The target is a hydrogenase maturation protease from Terasakiella, or possibly one domain of it. The binding site spreads across helices and loops, mixing hydrophobic side chains with polar and charged ones.

Target sequence: MHKNAHTHIICFGNPLHGDDGFGTAVFKALSQQDLGTDVKLMDGGTSSLSALNLFEGCEQAIVVDALKDDTGTVGLSWHSAEHFKAQTHAGEISSHGLGVGAILQGLDILAEDQKVVEDIKVLTCTVASPKTFKMELSAEVGAKVDEAVGLILDHVSQGGSL

The starting binder is a 78-residue miniprotein with two helices: SKKKKKEEKEELKLEIMENMEQIEELRKQFFKLIEKMEQQGMSEKKIKAFIDWFKKQERKLIKKLEAFIKKLKAAESN

Backbone model:
């Protein structure tokens, strides 16, 4: 029997493409934590349409991904699902599949006939031009992983159903 | 340098192959999902909306692939 967790943490990334592996690194770091029974940590990285299923059965979803920023600034930011869906794809980074913005749009189409989680927040790390076919994060992006873990855990502990 | 240009061409070929495999896999997943939606009795309106949405995403991925192919052709001409 699958137990429904209140919160799904869904990390997207491609660890073969440098800083596009940010979400994968956060996934690995969170996997070392005791998240309790109310939180389910999920890897969304390699299958984009199947990622729609990762949003089933929870009351809150936290999405983690990298976001290309041509200004070159590295930083962490929270986004609402609505804000993220409305963005142009100019800043979106995805080496596999549709990207998070498109996945969230796909969920809206499904929501007309099915209950879908409404409390969705997206945590991004902005990255400068990610290096293709590198298996490691840049030092600057790598330094953001622990900070991202802290932000996610703070959000979960404060009852992100707010 | 010749070595850096050779490395750039090889990276472009890998990007092209990776993107082609990604599009093929997404198409397979899409058709399986459509079959499932039909079997579950989802409305024709919902299925049409999902198809239209997927076609838009597919075109974006194809444009990305075409951009890599164009870069490779330019690199091979030099």
């Amino acid at each position: 029997m699958h137990k429904n967790a209140h919160t799904h943490i869904i990390c997207f990334g491609n660890p073969l493409h440098g800083d596009d592996g940010f979400g994968t690194a956060v996934f690995k770091a969170l996997s070392q934590q005791d998240l309790g029974t109310d939180v389910k940590l999920m890897d969304g990285g390699t299958s984009s349409l199947s990622a729609l299923n990762l949003f089933e059965g929870c009351e809150q979803a936290i999405v983690v991904d990298a976001l290309k920023d041509d200004t070159g600034t590295v930083g962490l930011s929270w986004h609402s699902a609505e804000h993220f869906k409305a963005q142009t794809h100019a800043g979106e980074i995805s080496s596999h599949g549709l990207g998070v913005g498109a996945i969230l749009q796909g969920l809206d189409i499904l929501a007309e006939d099915q209950k879908v989680v409404e409390d969705i927040k997206v945590l991004t790390c902005t990255v400068a031009s990610p290096k293709t076919f590198k298996m490691e994060l840049s030092a600057e992006v790598g330094a953001k992983v622990d900070e991202a873990v802290g932000l996610i855990l703070d959000h979960v502990s404060q009852g992100g159903s707010l | 340098s010749k070595k850096k240009k050779k490395e750039e061409k090889e990276e472009l070929k890998l990007e092209i192959m990776e993107n082609m495999e990604q599009i093929e896999e997404l198409r397979k997943q899409f058709f399986k999902l459509i079959e499932k939606m039909e079997q579950q009795g989802m409305s024709e309106k919902k299925i049409k909306a999902f198809i239209d949405w997927f076609k838009k995403q597919e075109r974006k991925l194809i444009k990305k692939l075409e951009a890599f192919i164009k870069k490779l052709k330019a690199a091979e001409s030099n």

At the outset, binder W53 lies against target L49, L98, A102, G106 and I109, while the binder's first helix reaches target H17, T132 and F133. All structures and binding effects described here are computed, and none has been measured. Each step makes one or more swaps in the incumbent, the best design so far, and is judged against it.

## Step 1: Q29H

Binder Q29, in the first helix, rests on target L49 and hydrogen-bonds to its backbone. What happens with histidine here?

Prediction: The swap is predicted to be harmful, and the starting design remains the incumbent. The model cannot place this variant with confidence, so its contacts offer no explanation.

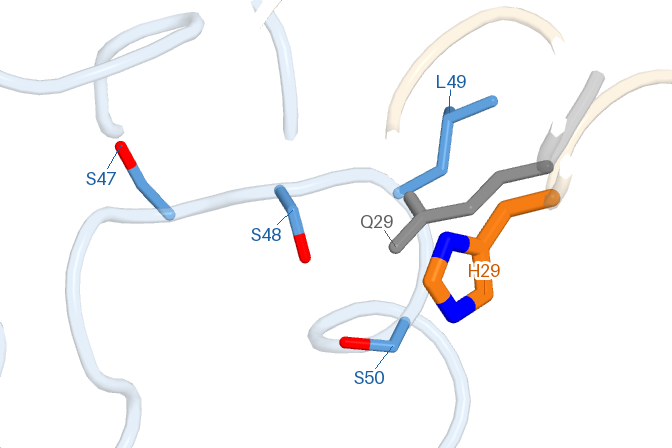
Q29H near target S48, L49 and S50, with the old side chain gray, the new one orange and target residues blue. The close-ups each come from a single predicted structure, whose polar contacts are dashed; only those that persist from model to model count as bonds in the text.

## Step 2: L14F/L26H/Q29D

In the first helix, binder L14 touches target F133, binder L26 touches target S48, L49 and L98, and binder Q29 sits on target L49. How do three swaps at once fare?

Prediction: The modelled interface improves, and all three are carried forward. F14 covers target T132 as well as F133, and H26 keeps target L49 and L98. D29 hydrogen-bonds to target S48 and the backbone of S50, a plausible fit for a short carboxylate. No single swap can be given the credit.

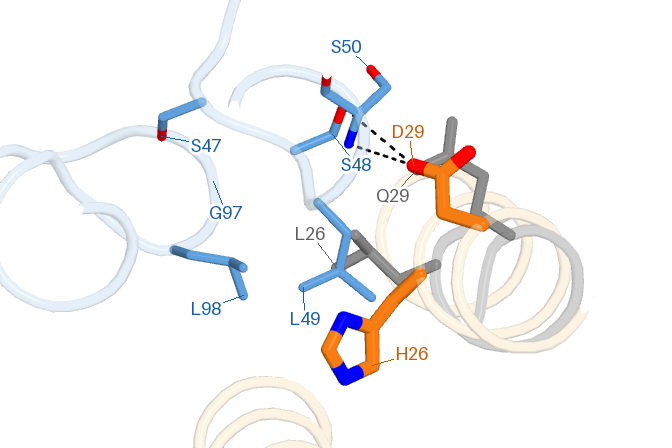
Q29D and L26H beside target S48, L49, S50 and L98.

## Step 3: L61R

Binder L61, in the second helix, leans on target L98. What does a long, charged arginine do there?

Prediction: The design is less likely to bind, by the model, and is dropped. No reliable bound arrangement emerges, though a charge may be a poor neighbor for the target's leucine.

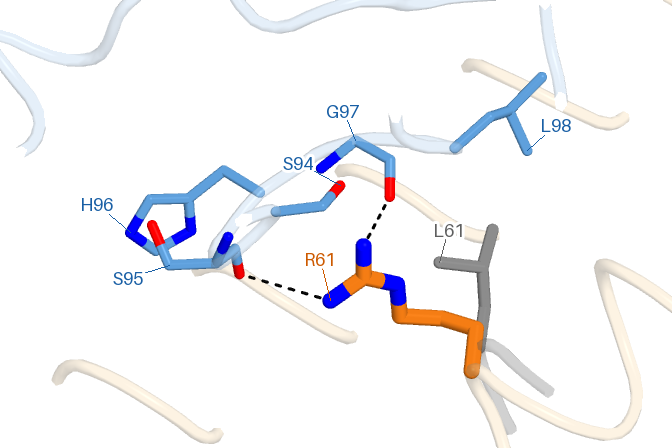
L61R beside the target loop from S94 to L98.

## Step 4: Q40R

Binder Q40, at the end of the first helix, has no lasting contact with the target. Does arginine change anything?

Prediction: This variant comes out ahead in the prediction and becomes the incumbent. R40 forms a salt bridge with target E56, so the gain probably comes from pairing opposite charges.

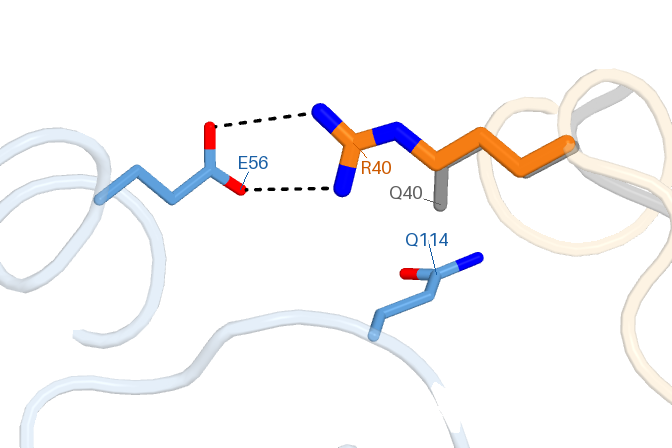
Q40R with target E56 and Q114.

## Step 5: H26F

Binder H26 lies against target L49 and L98. How does phenylalanine compare?

Prediction: The modelled interface deteriorates, so H26 stays. F26 touches the same leucines, but binder M42 loses target L110 and binder L61 loses target L98. The larger ring may shift how the helices sit.

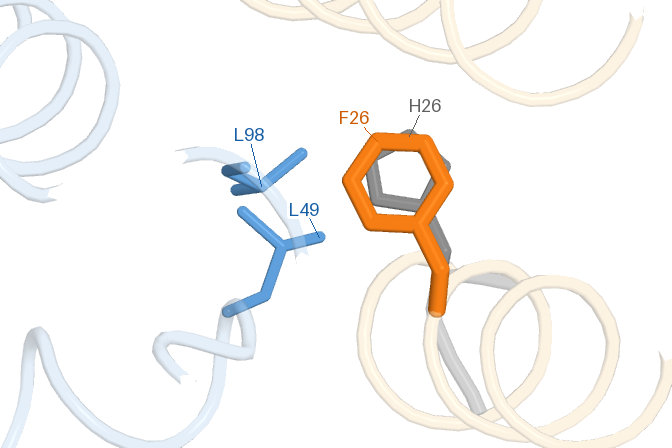
H26F next to target L49 and L98.

## Step 6: E18Y

Binder E18, in the first helix, hydrogen-bonds to target N14 and H17 and rests against the latter. What follows from a tyrosine?

Prediction: The change is predicted to be harmful and is not kept. Y18 bonds to target N14 but gives up H17. New hydrogen bonds, from binder E15 to target H17 and binder Q22 to target T46, apparently do not compensate.

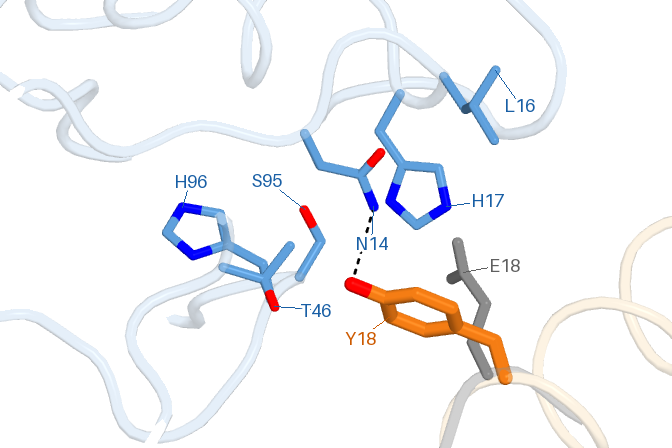
E18Y among target N14, H17, T46 and H96.

## Step 7: E25I/R40L/L61I

Binder E25 touches target S48, binder R40 pairs with target E56, and binder L61 meets target L98. What if all three become branched hydrophobic residues?

Prediction: The variant comes out far behind in the prediction and is discarded. I25 has no stable partner, L40 only grazes target Q114, and I61 only grazes target G97. Binder D29 and K36 also lose hydrogen bonds to target S50 and N53, respectively. These losses probably add up, but their shares cannot be separated.

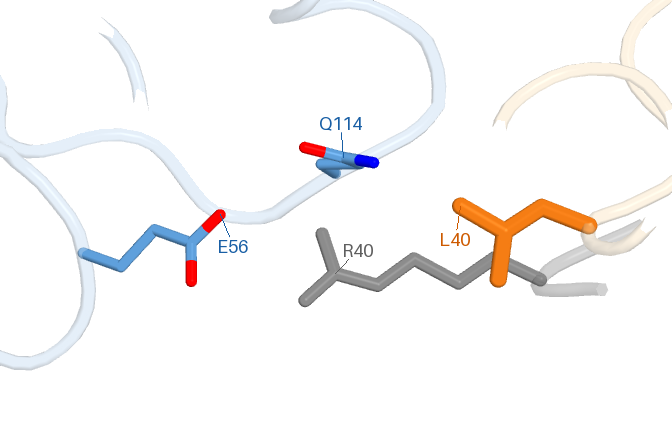
R40L with target E56 and Q114.

## Step 8: R40K

Binder R40 makes its salt bridge with target E56. How does the design respond to lysine?

Prediction: The swap is predicted to be harmless, with no real gain, so R40 stays. K40 only brushes target E56 and Q114, which suggests that a nearby positive charge matters more than a close salt bridge.

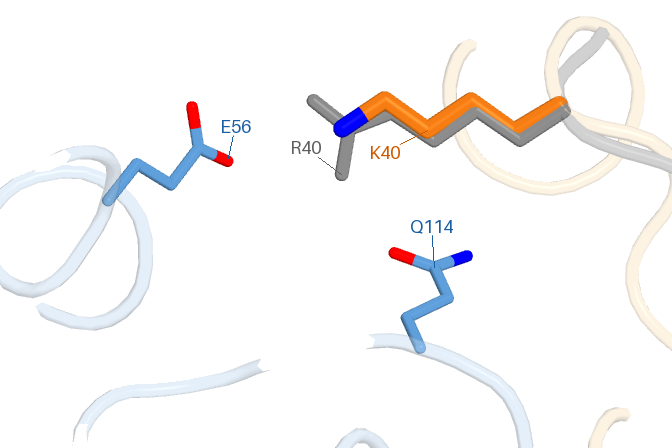
R40K with target E56 and Q114.

## Step 9: A75V

Binder A75, late in the second helix, makes no regular contact with the target. Does valine matter here?

Prediction: The design is about as likely to bind as before, by the model, and the incumbent stands. V75 is also clear of the target, which probably explains the indifference.

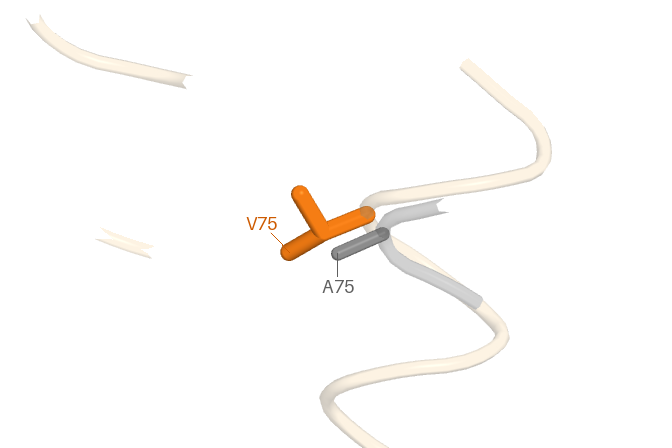
A75V, with no target residue close enough to draw.

## Step 10: L61I

Binder L61 rests on target L98. What does its isomer, isoleucine, do as the only swap?

Prediction: The modelled interface deteriorates, and leucine is retained. I61 scarcely reaches target G97 and L98, while binder H26 slips from target L49 toward S48 and G97. Branching closer to the backbone may leave isoleucine the wrong shape for this contact.

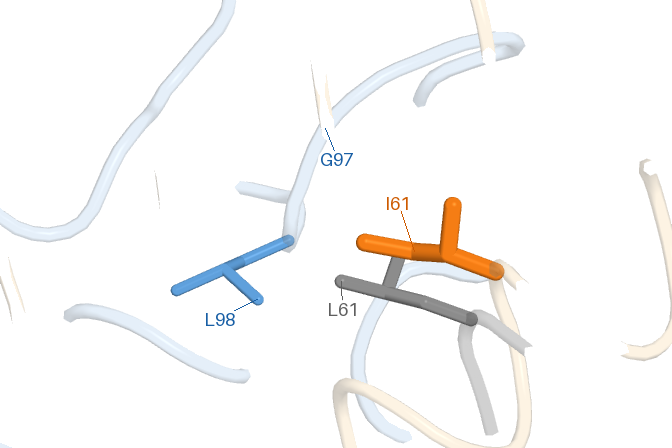
L61I beside target G97 and L98.

## Step 11: R40M

Binder R40 offers its charge to target E56. How does methionine, long but neutral, fare?

Prediction: Methionine comes out behind in the prediction, so R40 remains. M40 settles against target Q114, and the salt bridge is gone. Together with the lysine result, this points to charge as the useful property.

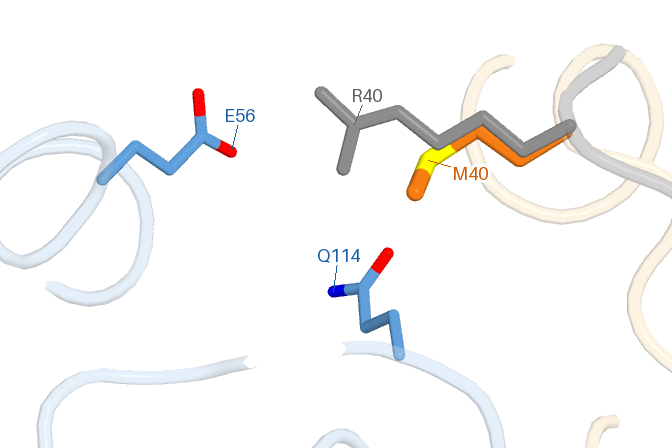
R40M with target E56 and Q114.

## Step 12: L61N

Binder L61 makes a hydrophobic contact with target L98. What about a polar asparagine?

Prediction: This design is less likely to bind, by the model, and is set aside. N61 makes only glancing contact with target G97 and L98, and binder H26 again leaves target L49. Arginine, isoleucine and asparagine all trail leucine, suggesting that both shape and hydrophobicity count.

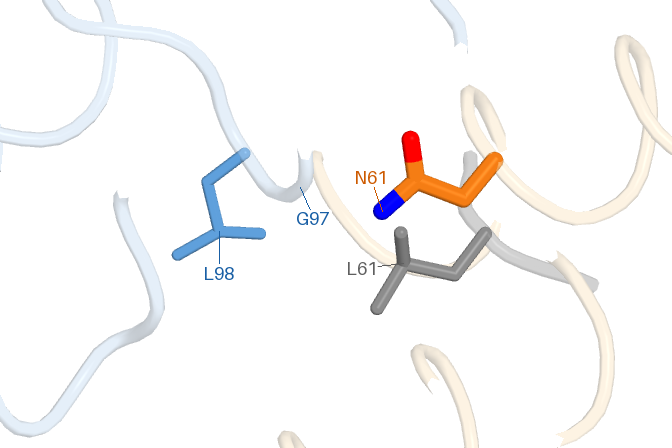
L61N beside target G97 and L98.

## Step 13: L33Q

Binder L33, in the first helix, sits against target L49. What does glutamine do to this pairing?

Prediction: The swap is predicted to be helpful and joins the incumbent. Q33 still touches target L49, and binder F50 replaces binder F54 against that leucine. Binder W53 gains contact with target Q105 and a hydrogen bond to the backbone of target A102. The benefit may therefore be indirect, through repositioned aromatic side chains.

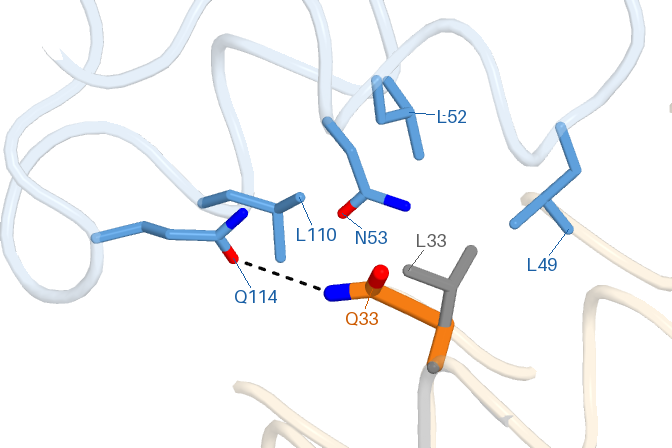
L33Q near target L49, L52, N53 and L110.

## Step 14: F30H

Binder F30, in the first helix, has only marginal contact with target L49. What is the effect of histidine?

Prediction: The modelled interface deteriorates sharply, and F30 is kept. H30 is just as marginal, while binder D29 loses its packing against target S50 and binder W53 loses target Q105. These changes hardly explain so large an effect; perhaps phenylalanine supports the binder's own core.

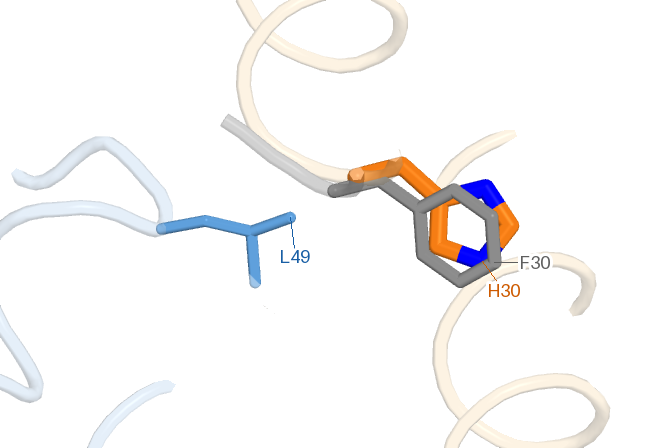
F30H near target L49.

## Step 15: D29L

Binder D29 touches target L49 and S50 and hydrogen-bonds to target S48 and the S50 backbone. How does leucine, similar in shape, compare?

Prediction: The design is far less likely to bind, by the model, so D29 stays. L29 preserves the packing but cannot make those hydrogen bonds, the likely cause. Binder E18 and Q33 lose contacts as well.

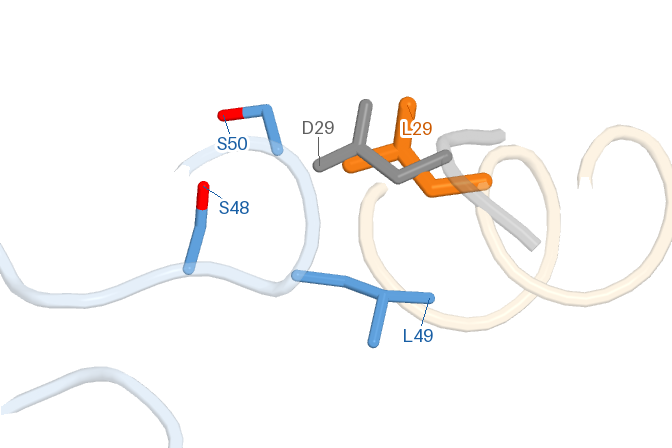
D29L against target S48, L49 and S50.

## Step 16: D29I/K64L

Binder D29 bonds to target S48 and S50. In the second helix, binder K64 touches target I93 and bonds to the backbone of target S94. What happens when both turn hydrophobic?

Prediction: The pair is predicted to be very harmful, and neither is kept. I29 lies on target L49 and S50 without hydrogen bonds, and L64 hardly meets target S94. The result echoes D29L, although K64L may contribute.

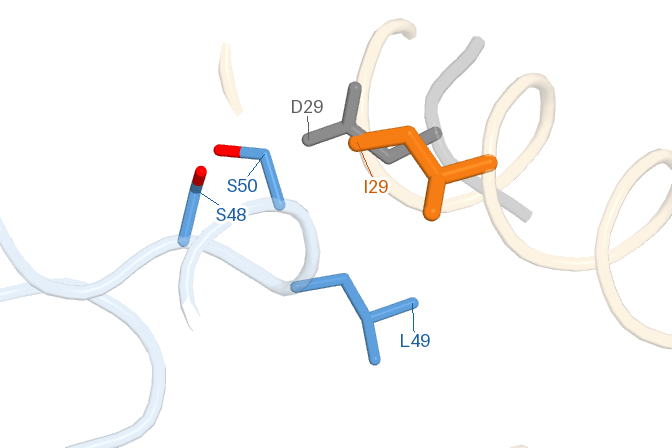
D29I against target S48, L49 and S50.

## Step 17: M42Y/K46T

Binder M42, in the connecting loop, touches target L110 and D113. Binder K46, early in the second helix, forms a salt bridge with target E112. How do tyrosine and threonine fare together?

Prediction: They come out ahead in the prediction, and both enter the incumbent. Y42 keeps methionine's partners and adds target Q114. Binder T46 gives up the salt bridge, but lies against target I109 and hydrogen-bonds to target D113. Binder S43 and the backbone of binder R40 gain hydrogen bonds to target D113 and Q114, respectively. A closer fit around the loop seems responsible, though neither swap is tested alone.

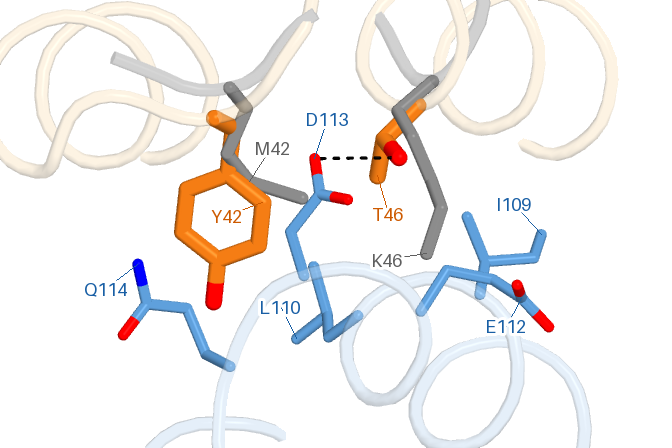
M42Y and K46T beside target I109, L110, E112, D113 and Q114.

## Step 18: F30L/K64I

Binder F30 just brushes target L49, and binder K64 now only skims target S94, S95 and H96. What do leucine and isoleucine bring?

Prediction: The modelled interface deteriorates, leaving the incumbent unchanged. L30 stays marginal, and I64 has no consistent target contact. Binder E25 loses target S48, and binder Q33 loses target L49. Weaker support from position 30 would fit the F30H result, but either swap could be responsible.

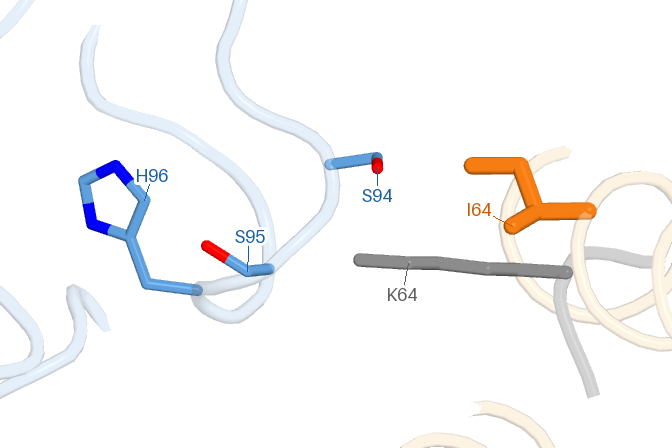
K64I near target S94, S95 and H96.

## What this target wants

The best design carries L14F/L26H/Q29D/L33Q/Q40R/M42Y/K46T. By the model, it is far more likely to bind than the start, and its interface is confidently predicted.

Final sequence: SKKKKKEEKEELKFEIMENMEQIEEHRKDFFKQIEKMEQRGYSEKTIKAFIDWFKKQERKLIKKLEAFIKKLKAAESN

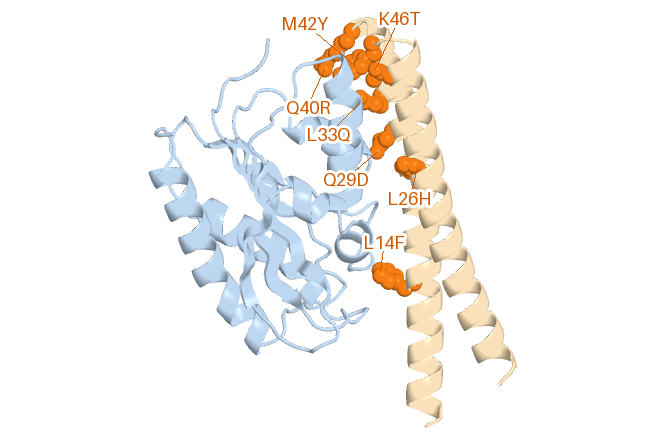
The whole final complex, with the target pale blue, the binder pale orange and the changed side chains as orange spheres.

The predictions favor a hydrophobic center in which binder F50, W53 and L61 cover the target patch around L49, L52, L98 and I109, although only position 61 was varied. Nearby, they prefer histidine to phenylalanine at binder position 26, and glutamine to leucine at 33. Binder F30 appears worth keeping despite its faint target contact.

Around that center, they favor polar partners: binder D29 at the target's S48–S50 stretch, binder E18 against target H17, and arginine or lysine at binder position 40 near target E56. At the two ends, binder F14 covers target T132 and F133, while binder Y42 and T46 fit around target D113; these are supported only as parts of combined swaps.

The predictions argue against hydrophobic replacements for binder D29 or R40, tyrosine at 18, histidine at 29 or 30, and arginine, isoleucine or asparagine in place of binder L61.